Substitutions in a nanobody directed at EspC

The target was the excreted virulence factor EspC from Actinoplanes, or possibly one domain of it: MPDRGAELGVDLYWLSTVANDDLPSVANVFTDASTNLSSAGASVDALMRRPSAFGGGTSPIFEGWHGLHATTLRFLNDTVDSLEDTSRALNLAIDHYTDTDTEAKRAFDEKTAQLGAATPAPVK

The starting binder was a nanobody of 113 residues: QVQLVESGGGLVQPGRSLRLSCAASGYTISYNAVAWYRQAPGKQRELVASITSFGRTDYADSVKGRFTISRDNGKNTVYLQMNSLKPEDTAVYYCNVRPEDYWGQGTQVTVSS

Predicted structure:
Amino acid sequence: MPDRGAELGVDLYWLSTVANDDLPSVANVFTDASTNLSSAGASVDALMRRPSAFGGGTSPIFEGWHGLHATTLRFLNDTVDSLEDTSRALNLAIDHYTDTDTEAKRAFDEKTAQLGAATPAPVK
Amino acid sequence: QVQLVESGGGLVQPGRSLRLSCAASGYTISYNAVAWYRQAPGKQRELVASITSFGRTDYADSVKGRFTISRDNGKNTVYLQMNSLKPEDTAVYYCNVRPEDYWGQGTQVTVSS
């Protein structure tokens, strides 16, 4: 009969690598995109300004671009927030099961010793 | 029982530095966003800096370039390095853990000649 606690512990180990390595890695991609998009917004404002000789002010295309830009930034930042929330929920669940199932804890710790703890890269 | 304990405050001259610590006990803050707030007498409490569980940081405009928030999850502690201190930085500084909304007791920072 398979040891249910040991199977759980191994599954929790791999889930910890998702929570602490994979989700931060994906979040970094979205953070980089958000930073780049913010920088592009500043550049577009400078380049899209109409000269006074052509009436100045803003055009409907510029207003549409601002709306899209703002919505896209919100989406990218909300996605990072969701990834952080998911990682936290996973880590809390992992802690719960390893705190309440001794066999799961043992198998989890054994995998950690064999393969290393999940350690996310530093994030900026 | 959850406790957040701020330390590192004090009286310093303008232009000097302080490092605040927020140490958590009874709760592992590794998975949480942590923020520093400050409140000067007669003023509303304001956000100073925040750091998420993934290490994303954000700063109030008035402290950008002078203050740095960081975390050491191994010590269950978050830090605020405050450089080039100004008299307007005088306040009680509090740490806050989200989303649980835990608060510390505060540490006084006074910047004056």

We number both chains sequentially, without an antibody numbering scheme. Every structure here was computed, and every verdict on binding is a prediction drawn from a modeled interface, with nothing measured.

The site lay on the target's helices. From the binder's CDR1, Tyr31 rested against target Arg88, Asn91, Leu92 and Asp95. From CDR2, Thr52 met target Glu84, Phe54 lay against Leu23, Pro24, Ala27, Leu83, Glu84 and Ser87, and Arg56 reached Val80, Asp81 and Glu84. From CDR3, Pro99 touched target Arg88. Each design was built on the best one so far, which we call the template, and compared with it.

Design 1. The Tyr31→Phe variant was expected to show weaker binding than the template. The binder's tyrosine had packed along the helix from target Arg88 to Asp95, hydrogen-bonding to the latter. Phenylalanine kept the ring but lacked the hydroxyl, and the variant could not be placed on the target with confidence. That suggested the bond to Asp95 helped to position CDR1.

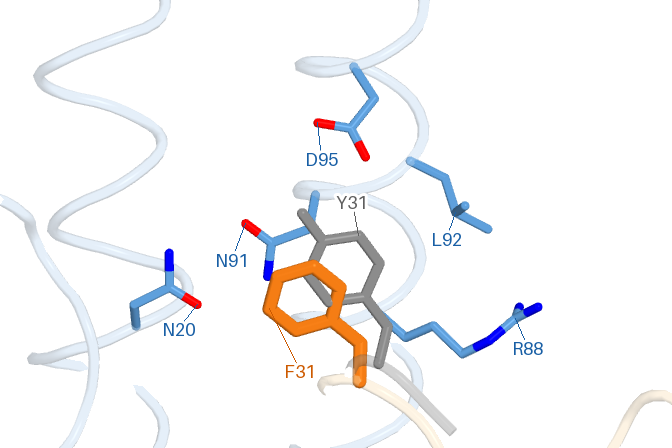
Tyr31→Phe beside target Arg88, Asn91, Leu92 and Asp95, with the old side chain gray, the new one orange and the target's residues blue. These views use one predicted model apiece and draw its polar contacts as dashes; a bond that most other predictions lack is treated as absent in the text.

Design 2. Tyr31→Asp with Gly55→Asn was a predicted loss for binding. No reliable pose emerged. Aspartate removed the ring and would have brought a negative charge toward target Asp95, while asparagine added bulk where the binder's Gly55 had only grazed target Val123 and Lys124. Either substitution could have contributed.

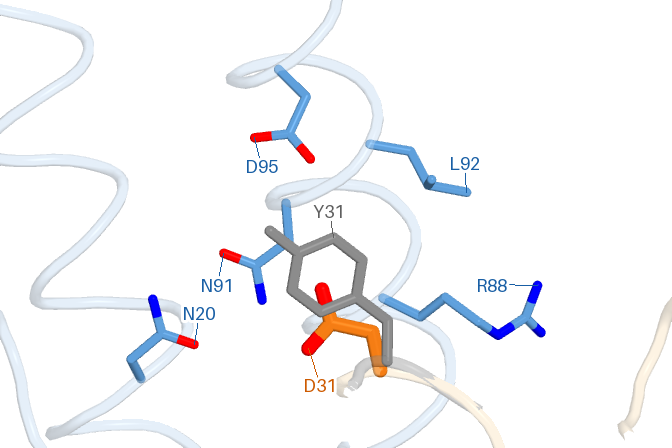
Tyr31→Asp, laid onto the template's pose, with target Arg88, Asn91, Leu92 and Asp95.

Design 3. Following Tyr31→Glu, modeled binding to the target was reduced. Again the pose was uncertain. In principle glutamate could have paired with target Arg88, but it offered no flat surface for Leu92 and would have repelled Asp95. The nearby arginine was apparently not enough to make this a good place for an acid.

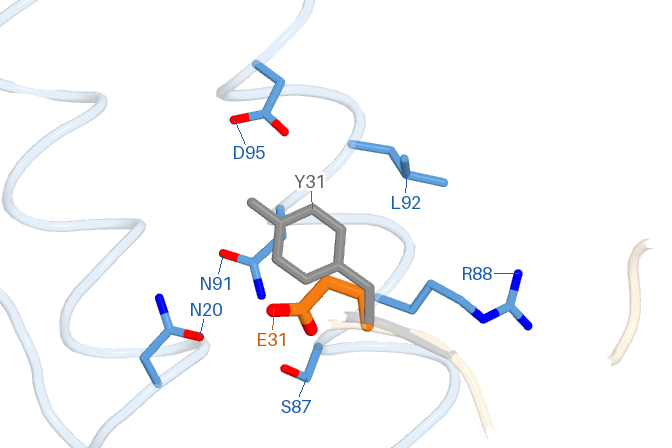
Tyr31→Glu, laid onto the template's pose, with target Arg88, Asn91, Leu92 and Asp95.

Design 4. Ala33→Ser was evaluated for its effect on binding, and the computed call was favorable. Neither residue made steady contact with the target from this CDR1 position, so the contacts did not explain the gain. An indirect effect on the loop was possible. This design became the template.

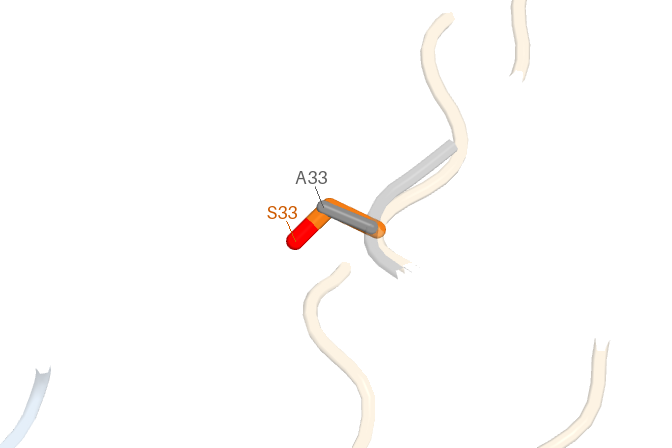
Ala33→Ser, with no target residue close enough to be drawn.

Design 5. The binder bearing Thr52→Met and Pro99→Thr was predicted to engage the target far less tightly than the template did. It had no dependable pose. Thr52 had packed against target Glu84 and hydrogen-bonded to it, and Pro99 had leaned on Arg88. Methionine put an uncharged, greasy chain beside an acid, and replacing proline may have loosened CDR3. We could not separate the two effects.

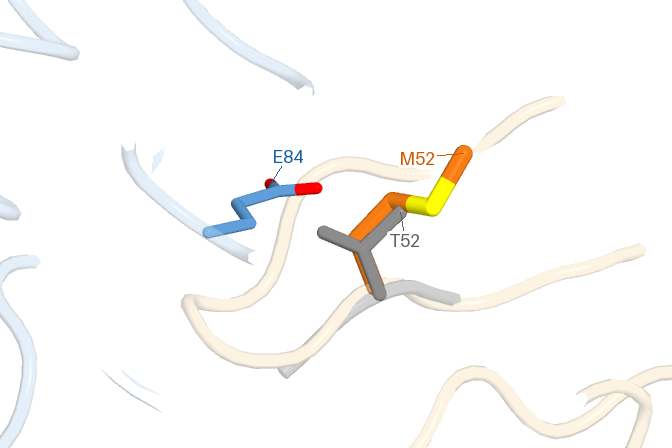
Thr52→Met, laid onto the template's pose, beside target Glu84.

Design 6. The Phe54→Ile variant was expected to show much weaker binding than the template. The binder's phenyl ring had bridged two stretches of target helix, with Leu23, Pro24 and Ala27 on one side and Leu83, Glu84 and Ser87 on the other. With isoleucine, no convincing complex was found. Hydrophobicity alone seemed insufficient, probably because a shorter, branched side chain could not cover the same surface.

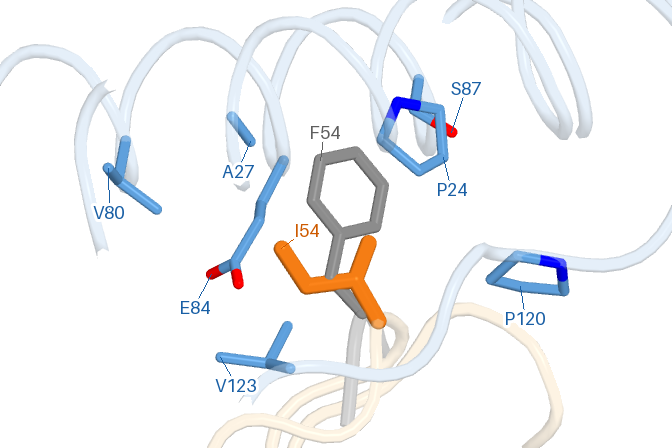
Phe54→Ile, laid onto the template's pose, with target Pro24, Ala27, Val80, Glu84 and Ser87.

Design 7. Tyr31→Glu, now on the template carrying Ser33, was a large predicted loss for binding. As in design 3, the tyrosine's packing and its bond to target Asp95 gave way to an uncertain pose. Whatever Ser33 contributed, it did not make up for the tyrosine.

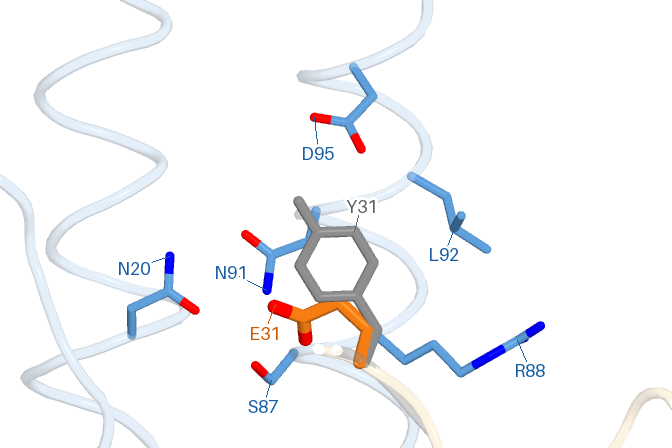
Tyr31→Glu, laid onto the template's pose, with target Ser87, Arg88, Asn91, Leu92 and Asp95.

Design 8. Following Phe54→Tyr, modeled binding was sharply reduced. Only a hydroxyl had been added, yet the variant could not be confidently positioned. The patch around target Leu23, Ala27 and Leu83 may have had no room for a longer ring, or no partner for a buried polar group. Together with design 1, this suggested that tyrosine and phenylalanine were not interchangeable at either position.

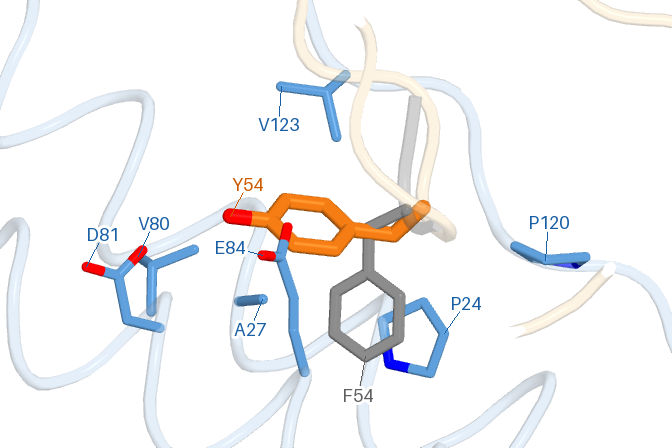
Phe54→Tyr, laid onto the template's pose, with target Pro24, Ala27, Val80, Asp81 and Glu84.

Design 9. Phe54→Ile with Arg56→Leu drew a strongly unfavorable prediction for binding. The binder's Arg56 had packed on target Val80 and formed salt bridges with Asp81 and Glu84. Leucine could not pair with those acids, and the model gave no trustworthy pose. But Phe54→Ile had already been very costly alone, so this design did not tell us how much the arginine mattered.

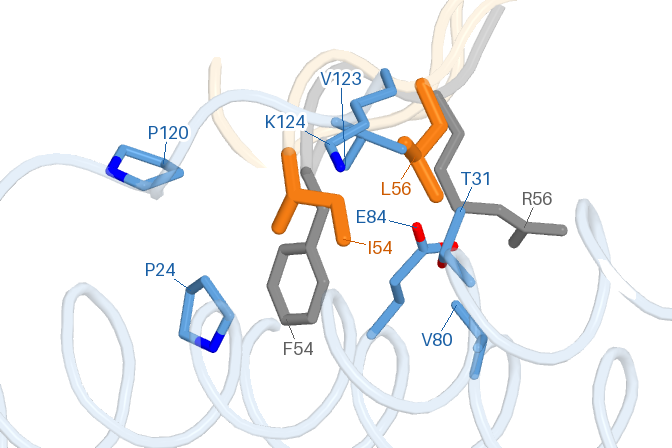
Phe54→Ile and Arg56→Leu, laid onto the template's pose, with target Pro24, Thr31, Val80 and Glu84.

Design 10. The binder bearing Asn32→Asp and Ser53→Arg was predicted to engage the target less tightly than the template did. Asn32 had only brushed target Arg88, whereas Asp32 packed against it and formed a salt bridge. Ser53 had hardly reached target Glu84, whereas Arg53 hydrogen-bonded to Asn20 and Ser87. These added contacts did not explain the loss. Perhaps stripping water from the new charges cost more than the bonds returned.

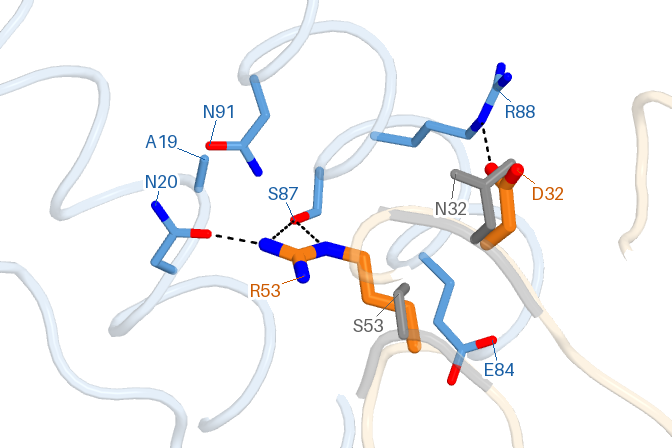
Asn32→Asp and Ser53→Arg with target Asn20, Glu84, Ser87 and Arg88.

Design 11. The Pro99→Glu variant was expected to show stronger binding than the template. Proline had simply packed against target Arg88. Glutamate kept that packing and added a salt bridge, which probably accounted for the gain. Unlike an acid at position 31, it complemented the arginine without sacrificing an aromatic contact. We carried Glu99 forward alongside Ser33.

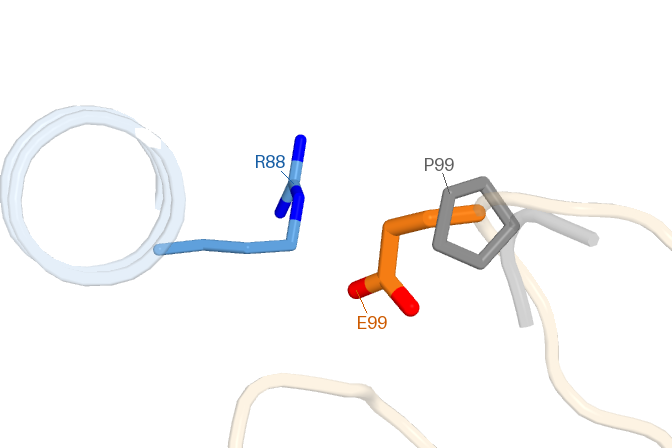
Pro99→Glu beside target Arg88.

Design 12. Ser53→Phe was roughly binding-neutral in the prediction. Where serine had just grazed target Glu84, the ring packed against Ser87 and Arg88. The binder's Tyr27 also gained a hydrogen bond to Arg88, and its Phe54 backbone gained one to Glu84. There was evidently room for a ring, but the extra contacts brought no clear benefit, and the template kept Ser53.

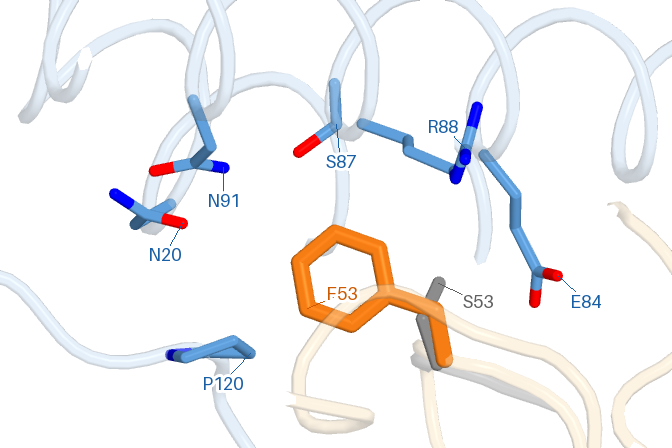
Ser53→Phe with target Glu84, Ser87, Arg88 and Asn91.

Design 13. Following Phe54→Arg and Glu99→Gln, modeled binding was greatly reduced. No pose was reliable. Arginine would have put a charge on the largely nonpolar patch that the phenyl ring had covered, and neutral glutamine could not keep the salt bridge to target Arg88. The earlier designs made position 54 the likelier cause, though neither substitution was tested alone.

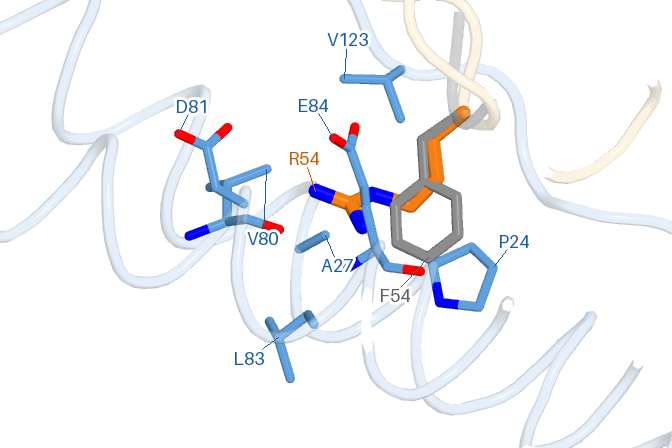
Phe54→Arg, laid onto the template's pose, with target Pro24, Ala27, Leu83 and Glu84.

Design 14. Tyr31→Asp was evaluated on its own, and the computed call for binding was strongly unfavorable. The tyrosine's contacts from target Arg88 to Asp95 gave way to an unresolved pose. On this template, then, aspartate was damaging without the Gly55→Asn that had accompanied it in design 2, presumably through lost packing and a like charge near Asp95.

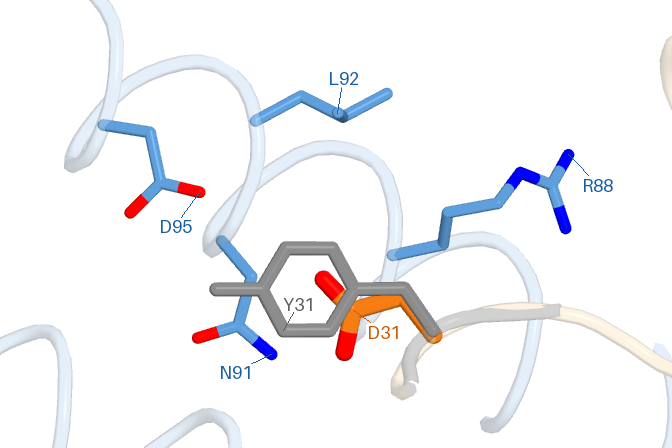
Tyr31→Asp, laid onto the template's pose, with target Arg88, Asn91, Leu92 and Asp95.

Design 15. The binder bearing Tyr31→Glu and Phe54→Val was predicted to engage the target much less tightly than the template did. Both rings were gone, one from beside target Leu92 and Asp95 and the other from between the helices, and the model found no secure placement. Valine was probably too small, but Glu31 alone could have explained the result.

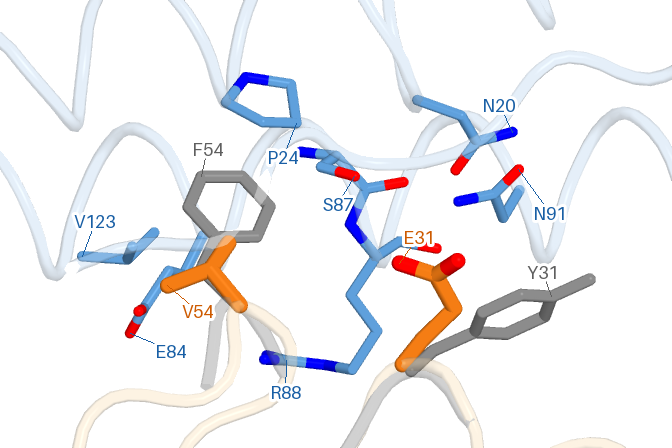
Tyr31→Glu and Phe54→Val, laid onto the template's pose, with target Pro24, Glu84, Arg88 and Asn91.

Design 16. The Thr52→Gly variant was expected to bind about on par with the template. Glycine gave up threonine's hydrogen bond and packing and scarcely touched target Glu84, and the binder's Arg56 lost its salt bridge to that acid. Meanwhile the Phe54 backbone hydrogen-bonded to Glu84, and Arg56 packed on target Asn77. These shifts may have offset one another, so the threonine appeared dispensable. The template stayed as it was.

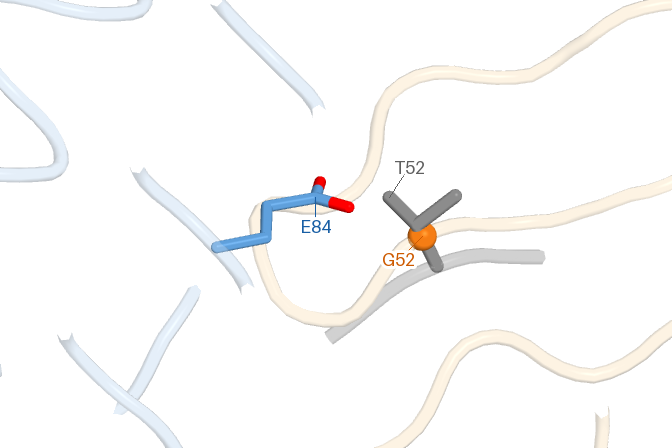
Thr52→Gly beside target Glu84.

Design 17. Ser33→Ala with Thr52→Lys was a predicted gain for binding. Position 33 returned to its starting residue, still without steady target contact. Lysine lost threonine's hydrogen bond but kept the packing on target Glu84 and formed a salt bridge with Asp81. Elsewhere the binder's Tyr27 packed on target Leu92, its Phe54 backbone bonded to Glu84, and its Arg56 packed on Thr31. A second positive charge facing these acids was a plausible reason for the gain, although lysine was never tested alone. Both substitutions were kept.

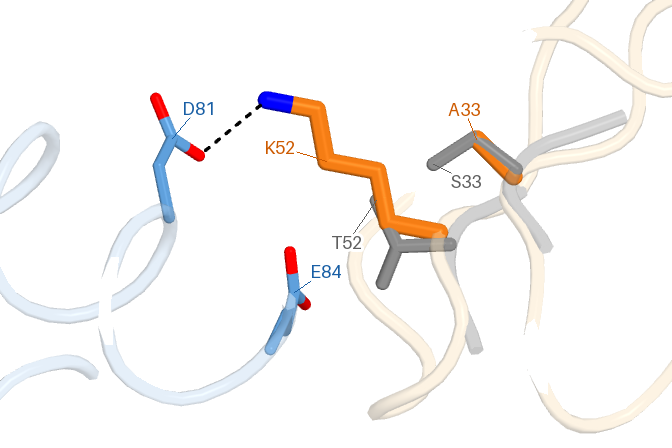
Thr52→Lys and Ser33→Ala, with target Asp81 and Glu84.

Design 17 was the best overall, with a confidently modeled interface and far better predicted binding than the start. It differed from the starting nanobody only by Thr52→Lys and Pro99→Glu: QVQLVESGGGLVQPGRSLRLSCAASGYTISYNAVAWYRQAPGKQRELVASIKSFGRTDYADSVKGRFTISRDNGKNTVYLQMNSLKPEDTAVYYCNVREEDYWGQGTQVTVSS

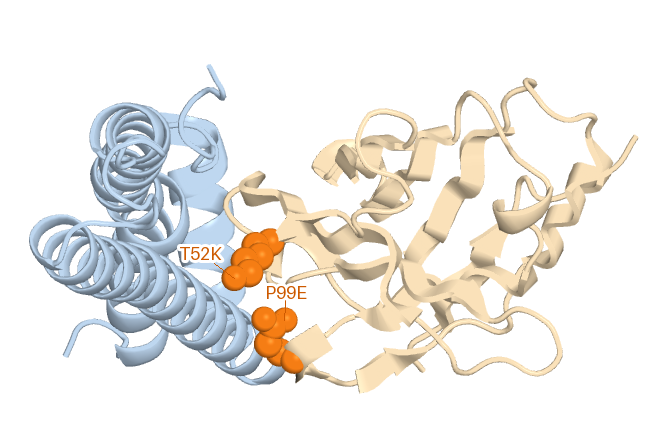
The whole final complex, with the target pale blue, the binder pale orange and the side chains that differ from the start as orange spheres.

So what did this target want from a binder? The predictions favored two aromatic anchors: Tyr31, packed against target Arg88, Asn91 and Leu92 and bonded to Asp95, and Phe54, on the largely nonpolar patch around Leu23, Pro24, Ala27 and Leu83. Around them, they favored matched charges. The binder's Lys52 and Arg56 faced target Asp81 and Glu84, though neither was assessed in isolation, and Glu99 paired with Arg88 despite the like charge of target Asp85 nearby.

The predictions argued against acids or phenylalanine at binder position 31, and against every replacement tried at position 54, even tyrosine. They also gave no reason to add contacts for their own sake: a ring at position 53 made no clear difference, and Asp32 with Arg53 lowered predicted binding despite their new bonds.